# Substitutions in a minibinder against a DUF4065 protein

The starting design is a helical minibinder of 64 residues that sits against a DUF4065 domain-containing protein from Pseudomonadota. None of the binders here has been made or tested, and all structures and binding effects are computed.

Target sequence: MDYKSLAVANYFLEKAKSNNDTLTPMQLIKLAYIAHGWMLGKHGSALLLEPVEAWQYGPVIPSIYQAVKNFRSSPVEYIQGYSQYAPIQFNPNELDVMNKVYKKYGKYDGIVLSNATHQPSSPWSQVPVNYPALPISNDLIEHYYRNNVVNTPHSAL

Starting design: DKGEFFMKLLKLYQKDKKNAKNEEEREKIKKVMSELDWDMFSGGNIEEDTYLKIYKERVKKAKQ

Folding the sequences together gives this model.
Amino acid sequence: MDYKSLAVANYFLEKAKSNNDTLTPMQLIKLAYIAHGWMLGKHGSALLLEPVEAWQYGPVIPSIYQAVKNFRSSPVEYIQGYSQYAPIQFNPNELDVMNKVYKKYGKYDGIVLSNATHQPSSPWSQVPVNYPALPISNDLIEHYYRNNVVNTPHSAL
Amino acid sequence: DKGEFFMKLLKLYQKDKKNAKNEEEREKIKKVMSELDWDMFSGGNIEEDTYLKIYKERVKKAKQ
């Protein structure tokens, strides 16, 4: 269980709550992945500290999946049980990216976000499905987000 | 090829939402998609054409 991944998920849940909104497990997983991509593409540094995995139907952040899977498609409640060890603190670049990602992408339902991660030449599309799942390398994610999302005048969704 | 299925499904979903007769029907269609999206993501071993058939059947039922 990676506590930074859970803290990222809780950050998005706090943003949703402050806007009188909710997020499903699918939205949380995709927002965290997109924020990780924006960090890599804009700043060259990883937001998530665990490998992103290529599952048959999209990229997965294992710790977030495990923490939220029992909600299925229902709104997720704040993830408990990690803050007792040490508080996770985000640096200014991470806060800026997560705020912008929530503002830009938080309004979309999960299937729209999933489709965005499935675009031709996307990082997920380039990794074969395998059992056990293969990682999607941070280099691949960084290259994609730098060239197609962050630095594009009309960024991909 | 991996992303083509999701594009087909998304196109159909957006069309069904646009053609919904009222907000109640649109919300039912959204619920069908949200549940299916999660089932595909978490369950993973059913063929794409079967998921498309399940989507269409569930939307048809939701409109009844």
């Amino acid at each position: 269980m990676d506590y930074k991944s859970l803290a990222v998920a809780n950050y998005f849940l706090e943003k949703a709550k402050s806007n009188n909104d909710t997020l499903t497990p699918m939205q949380l997983i995709k927002l965290a992945y997109i924020a990780h991509g924006w960090m890599l593409g804009k700043h060259g540094s990883a937001l998530l500290l665990e490998p992103v995995e290529a599952w048959q139907y999209g990229p997965v952040i294992p710790s977030i999946y495990q923490a939220v899977k029992n909600f299925r498609s229902s709104p997720v409640e704040y993830i408990q049980g990690y803050s007792q060890y040490a508080p996770i603190q985000f640096n200014p670049n991470e806060l800026d990216v997560m705020n912008k990602v929530y503002k830009k992408y938080g309004k979309y339902d999960g299937i729209v976000l999933s489709n965005a991660t499935h675009q031709p030449s996307s990082p997920w599309s380039q990794v074969p499905v395998n059992y056990p799942a293969l990682p999607i390398s941070n280099d691949l994610i960084e290259h994609y987000y730098r060239n197609n999302v962050v630095n594009t005048p009309h960024s991909a969704l | 090829d991996k992303g083509e299925f999701f594009m087909k499904l998304l196109k159909l979903y957006q069309k069904d939402k646009k053609n919904a007769k009222n907000e109640e029907e649109r919300e039912k269609i959204k619920k069908v998609m949200s549940e299916l999206d999660w089932d595909m993501f978490s369950g993973g071993n059913i063929e794409e054409d079967t998921y498309l058939k399940i989507y269409k059947e569930r939307v048809k039922k939701a409109k009844q």

In the binder's second helix, Trp38 and Phe41 lie on a largely nonpolar patch around target Ile29 and Tyr65. Binder Phe6 and Tyr13, from the first helix, join Met33 and Asp37 around target Ile111, while all three helices touch target Tyr57. Each trial modifies the reference, the best design so far, and is compared with it. The starting design is the first reference.

## Trial 1: E35D

With E35D in place, the target is predicted to be engaged about as well as by the reference. Glu35, in the binder's second helix, only grazes target Ser73, whereas the shorter aspartate forms a hydrogen bond to it. That bond may be worth little more than one to water, and the reference stands.

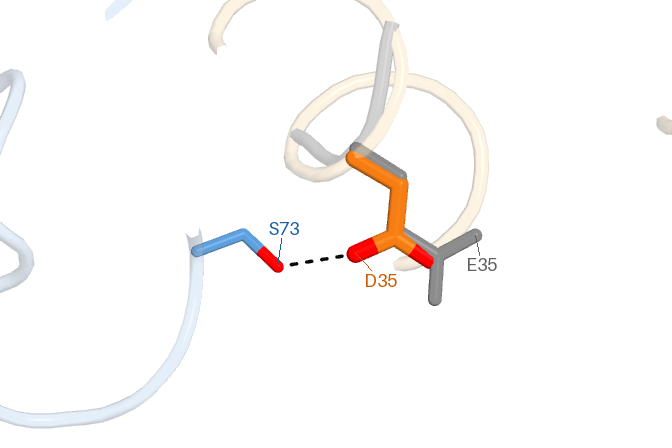
E35D is shown beside target Ser73, with the old side chain in gray, the new one in orange and the target in blue. Dashes in these pictures mark polar contacts in a single prediction; the text goes by what most predictions agree on, which may be fewer bonds.

## Trial 2: M33F/S34N/W38V

The M33F/S34N/W38V variant is predicted to be a greatly impaired binder and is discarded. It cannot be placed reliably on the target, so its contacts are unknown. Valine probably cannot cover the surface that binder Trp38 spans from target Pro25 to Arg72, but the other second-helix substitutions may share the blame.

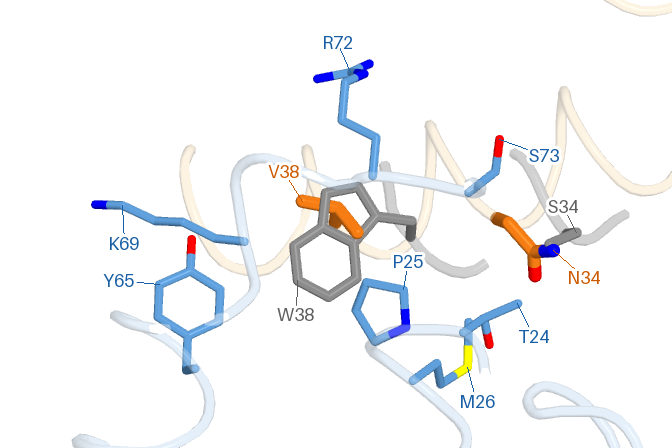
W38V and S34N are shown with target Thr24, Pro25, Tyr65, Lys69, Arg72 and Ser73.

## Trial 3: F5L/F41L

Introducing F5L/F41L raises the binder's predicted affinity. Binder Leu5 rests on target Tyr57, as the phenylalanine did. Binder Leu41 keeps target Met26 and Val60 but gives up Ile29 and Tyr65, and binder Asp37 gains a hydrogen bond to target Ser114. Smaller nonpolar side chains may let the helices settle more comfortably, although neither substitution can be credited alone. Both enter the reference.

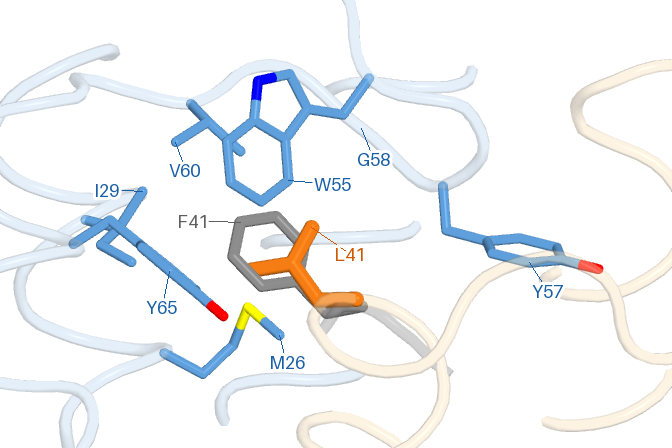
F41L is shown among target Met26, Ile29, Val60 and Tyr65.

## Trial 4: K2N/F6Y/D37I

With K2N/F6Y/D37I, the modelled binding is weaker than that of the reference. Near the binder's N terminus, Asn2 loses the hydrogen bonds that lysine makes to the backbone of target Trp124 and Val127. Binder Ile37 still lies against target Met26 and Ile111 but cannot reproduce the aspartate's hydrogen bonds. New bonds from binder Tyr6 to the backbone of target Ile111 and Asn115 apparently fail to compensate, and the set is dropped.

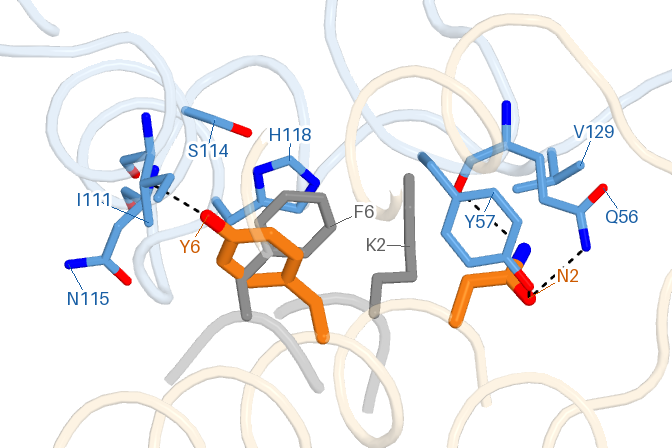
F6Y and K2N are shown with target Tyr57, Ile111, Asn115, His118 and Val129.

## Trial 5: K2N/F6A/D37H

For K2N/F6A/D37H, the computed verdict is an impaired binder. Binder Ala6 scarcely reaches target Ile111 and His118, which phenylalanine covers, and probably leaves a gap. Binder Asn2 trades the lysine's hydrogen bonds for one to target Tyr57, while binder His37 keeps the bond to target Ser114 but loses that to the Ile111 backbone. Any of these losses could matter, and the reference stays.

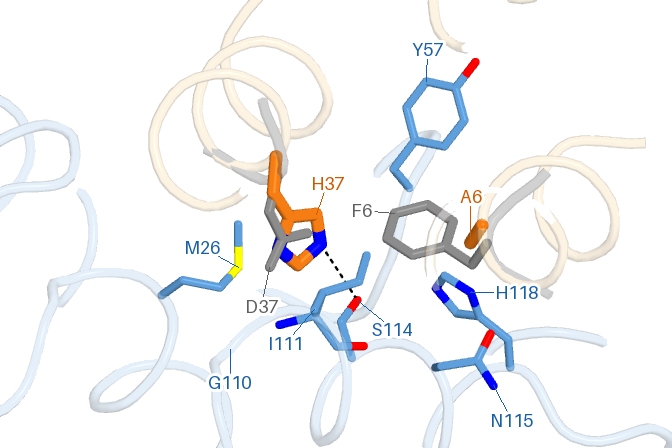
D37H and F6A are shown with target Met26, Tyr57, Ile111, Ser114 and His118.

## Trial 6: E35D

Introducing E35D, now alongside F5L/F41L, leaves the predicted affinity about the same. Binder Asp35 again turns a glancing contact with target Ser73 into a hydrogen bond without evident benefit, and it is not kept.

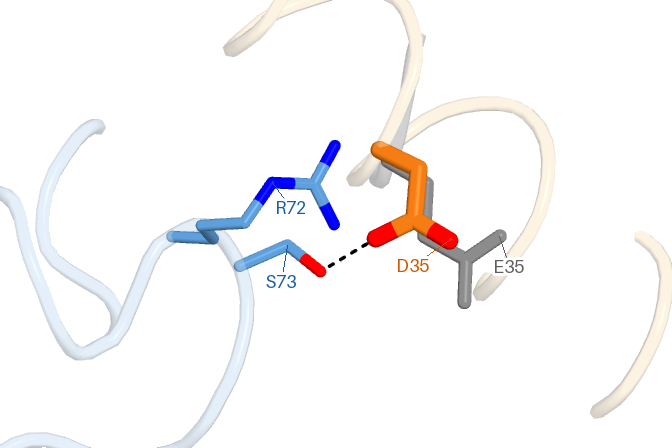
E35D is shown beside target Arg72 and Ser73.

## Trial 7: W38A/N45H

With W38A/N45H in place, the target is predicted to be held less well. Binder Ala38 touches target Arg72 and Ser73 but abandons Pro25, Ile29, Tyr65 and Lys69, a surface that binder Leu41 only partly takes over. In the binder's loop, His45 exchanges a faint contact with target Gln56 for packing against Tyr131. Losing the large indole ring is the likelier cause, and neither substitution is retained.

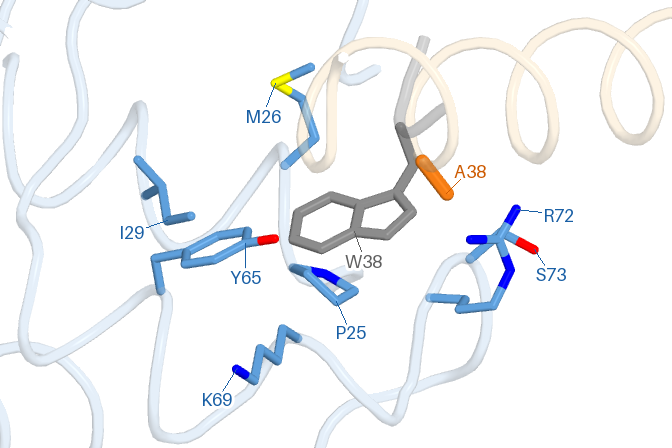
W38A is shown with target Pro25, Ile29, Tyr65, Lys69, Arg72 and Ser73.

## Trial 8: M33W

The M33W variant is computed to be a severely impaired binder and is rejected. Binder Met33 packs against target Ile111, whereas tryptophan merely brushes Asp109 and Ser114. Binder Phe6 also loses target Tyr57 and Ile111, which suggests that a bulky, rigid ring in place of flexible methionine disturbs the neighboring packing.

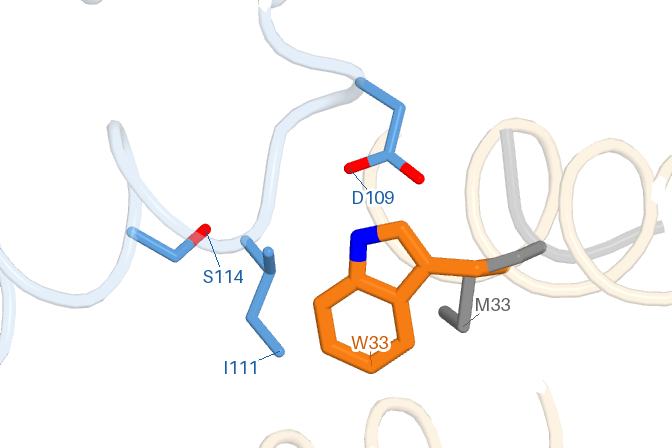
M33W is shown with target Asp109, Ile111 and Ser114.

## Trial 9: W38Y

Introducing W38Y lowers the predicted affinity. Binder Tyr38 retains target Pro25, Lys69 and Arg72 and adds a hydrogen bond to the Lys69 backbone, but it loses Ile29 and Tyr65. Broad nonpolar coverage seems to matter more here than the added bond, so tryptophan stays.

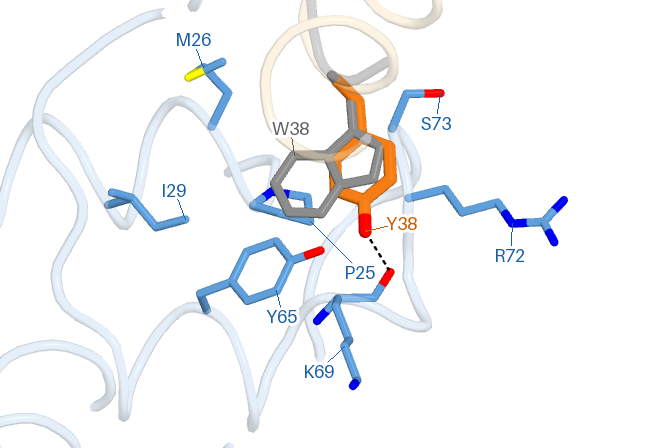
W38Y is shown with target Pro25, Ile29, Tyr65, Lys69 and Arg72.

## Trial 10: M40H/N45E

With M40H/N45E, the modelled engagement is far poorer than with the reference. Binder His40 still meets target Tyr57, as methionine does, but binder Leu5 and Phe6 lose that ring. In the loop, binder Glu45 gives up the asparagine's light touch on target Gln56. The polar imidazole may disrupt the nonpolar cluster around target Tyr57, though the new charge could also contribute. The pair is discarded.

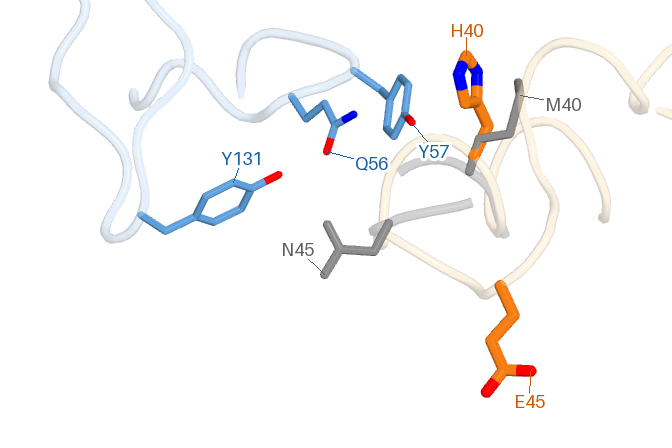
M40H and N45E are shown with target Gln56, Tyr57 and Tyr131.

## Trial 11: E35Q

For E35Q, the prediction is a roughly equivalent binder, and the reference is unchanged. Binder Gln35 skims target Ser73 just as glutamate does, so the negative charge here appears dispensable.

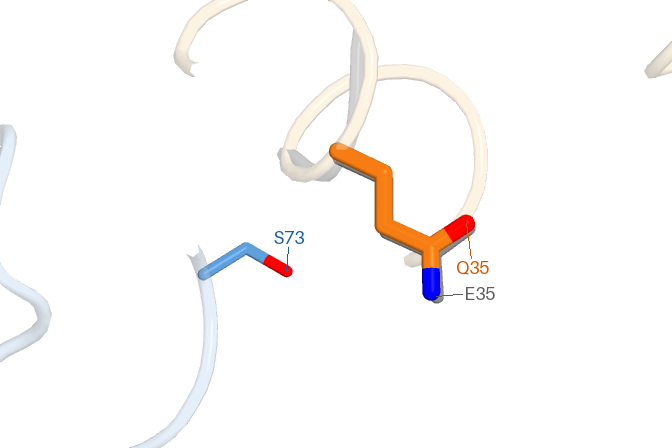
E35Q is shown beside target Ser73.

## Trial 12: Y13L/G44D

Introducing Y13L/G44D reduces the computed affinity. Binder Tyr13 donates a hydrogen bond to target Asp109 and lies against both it and Ile111, whereas leucine has no hydroxyl and hardly reaches Ile111. Binder Asp44 loses the glycine's slight contact with target Gln56 and may also strain the loop. Their effects cannot be separated, and both are dropped.

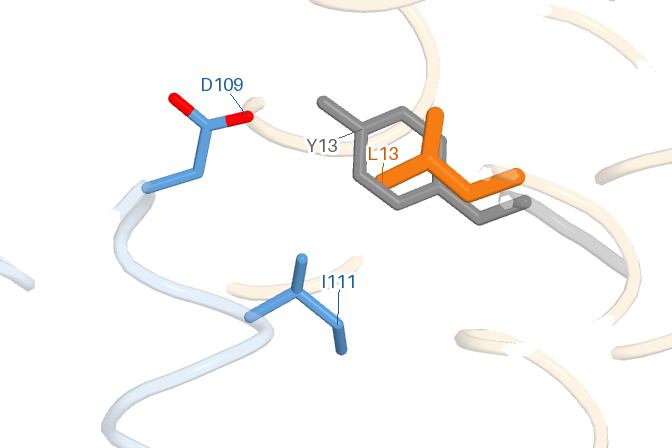
Y13L is shown with target Asp109 and Ile111.

## Trial 13: M40V/G44Q

With M40V/G44Q in place, the target is expected to be bound less well, so the reference stands. Binder Val40 maintains packing against target Tyr57, and binder Gln44 loses only a marginal contact with target Gln56. The contacts do not explain the decline. Valine's low helix propensity and the loss of a flexible loop glycine are possible causes.

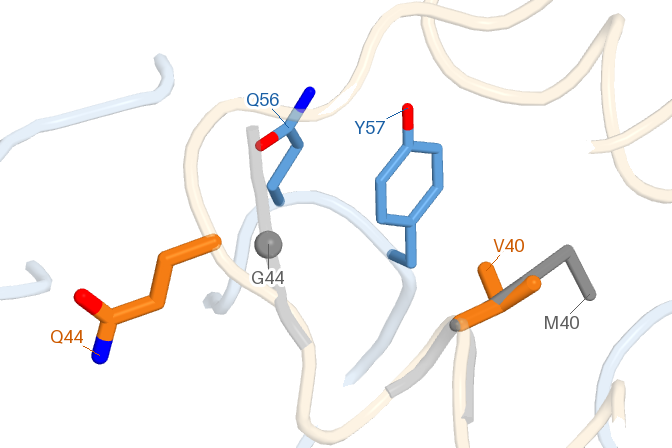
M40V and G44Q are shown with target Gln56 and Tyr57.

## Trial 14: F6I

The F6I variant is predicted to be an improved binder. Binder Ile6 keeps target Ile111, Ser114 and His118 and exchanges Tyr57 for Asn115, while binder Leu10 now reaches target Ile111. A compact, branched side chain plausibly fits this target helix better than a ring does, while filling space that alanine leaves empty. F6I joins F5L/F41L in the reference.

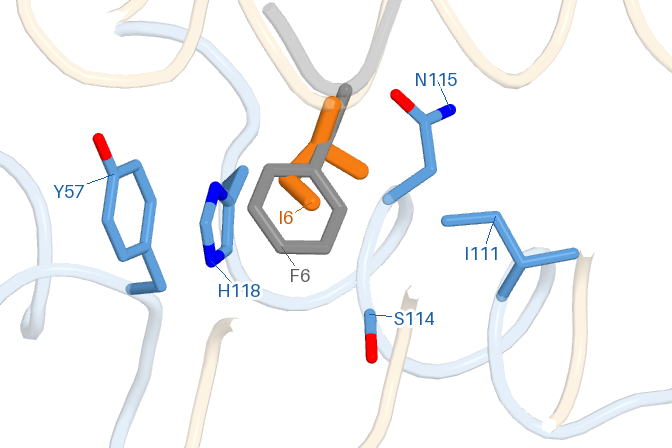
F6I is shown with target Tyr57, Ile111, Ser114, Asn115 and His118.

## Trial 15: K2L/M33F/D37Y

Introducing K2L/M33F/D37Y sharply lowers the predicted affinity. No dependable model of the complex emerges, so any explanation is tentative. Binder Leu2 lacks the amino group with which lysine can bond to the target backbone, and rings at binder positions 33 and 37 may crowd target Ile111. The set is rejected.

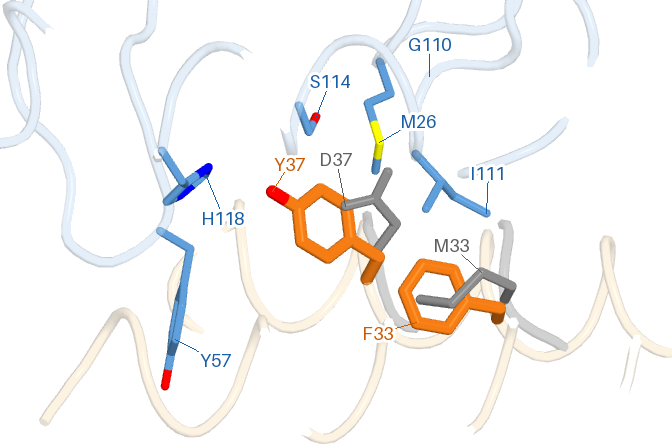
D37Y and M33F are shown with target Met26, Gly110, Ile111 and Ser114.

## Trial 16: D1P/S34A/D37L

With D1P/S34A/D37L, the modelled binding roughly matches that of the reference. Binder position 1 has no lasting target contact before or after, and Ala34 packs against target Ile111 where serine only grazes Ser73. Binder Leu37 keeps target Ile111 but loses Met26 and the aspartate's hydrogen bonds, while binder Ile6 shifts from target Ile111, Ser114 and Asn115 to Tyr57. Gains and losses may cancel, and nothing is carried forward.

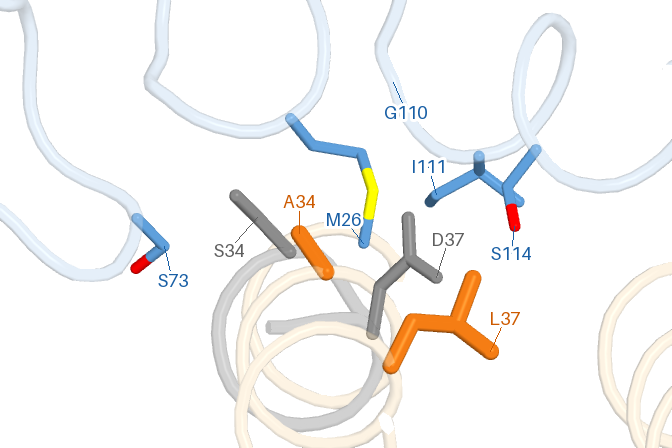
D37L and S34A are shown with target Met26, Ser73, Ile111 and Ser114.

## Trial 17: D37L/L41Q

For D37L/L41Q, the computed verdict is a greatly impaired binder. Binder Leu37 again retains only its packing against target Ile111. Binder Gln41 makes mere glancing contacts where leucine sits against target Met26, Gly58 and Val60. Since D37L is tolerated in the preceding combination, a polar amide on this nonpolar patch is the likelier cause. The pair is dropped.

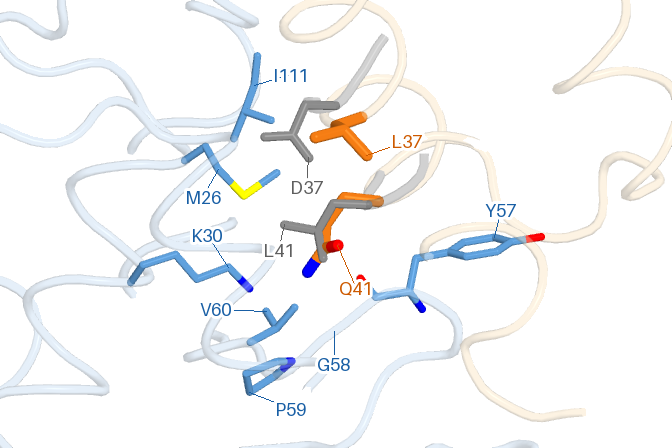
L41Q and D37L are shown with target Met26, Gly58, Val60 and Ile111.

## Trial 18: M7K/Q14L/D37L

Introducing M7K/Q14L/D37L raises the predicted affinity. Binder Leu37 gives up the aspartate's hydrogen bonds but packs against target Met26, Gly110 and Ile111, perhaps avoiding the cost of burying a charge. In the binder's first helix, Lys7 only brushes target Asn115, as methionine does, and position 14 still makes no steady contact. Nearby, binder Leu10 gains packing against target Val112, and binder Tyr13 against target Asp109. D37L brings no improvement in its other combinations, so the credit belongs to the whole set, which is adopted.

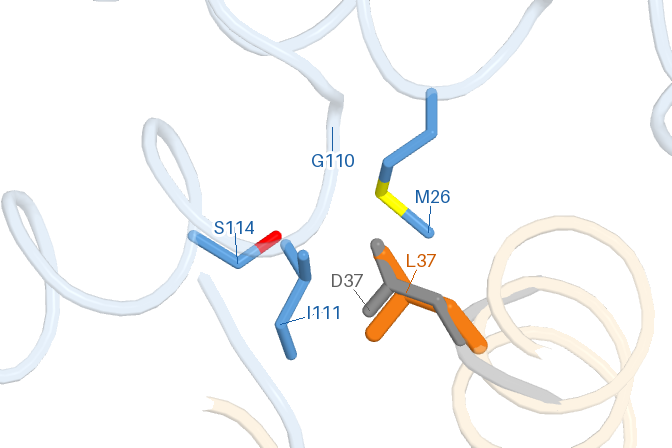
D37L is shown with target Met26, Gly110, Ile111 and Ser114.

## The design with F5L/F6I/M7K/Q14L/D37L/F41L

The best design combines the substitutions of trials 3, 14 and 18. It is predicted to bind far better than the starting design, and its interface is modelled with confidence.

Final design: DKGELIKKLLKLYLKDKKNAKNEEEREKIKKVMSELLWDMLSGGNIEEDTYLKIYKERVKKAKQ

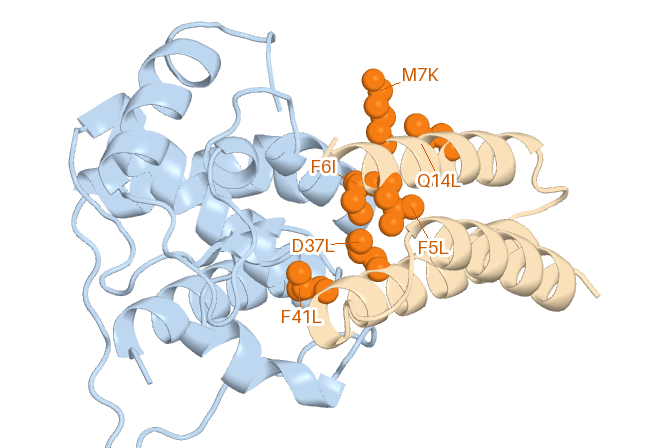
The final complex is shown with the target in pale blue, the binder in pale orange and the side chains that differ from the start as orange spheres.

## What this target wants from a binder

The predictions favor a nonpolar face with side chains of well-matched size. The target patch formed by Pro25, Met26, Ile29, Val60 and Tyr65 is best served by tryptophan at binder position 38 and leucine at 41. Around target Ile111, the favored binder residues are nonaromatic Ile6, Leu10 and Met33, with Leu37 favored in the company of Lys7 and Leu14. Binder Leu5, Met40 and Tyr51 cover target Tyr57.

Polar contacts border this face. Binder Lys2 bonds to the backbone of target Trp124 and Val127, binder Tyr13 and Lys17 pair with target Asp109, and binder Asp39 forms a salt bridge with target Arg72, although none of these is tested alone. Binder position 35 accepts glutamate, aspartate or glutamine about equally.

In the binder, the predictions argue most directly against a large ring at position 33 or a smaller side chain at 38. Combined substitutions also caution against polar residues at 40 and 41 and against replacing Lys2, Tyr13 or Gly44. On this surface, they favor keeping close nonpolar packing over trading it for an extra hydrogen bond.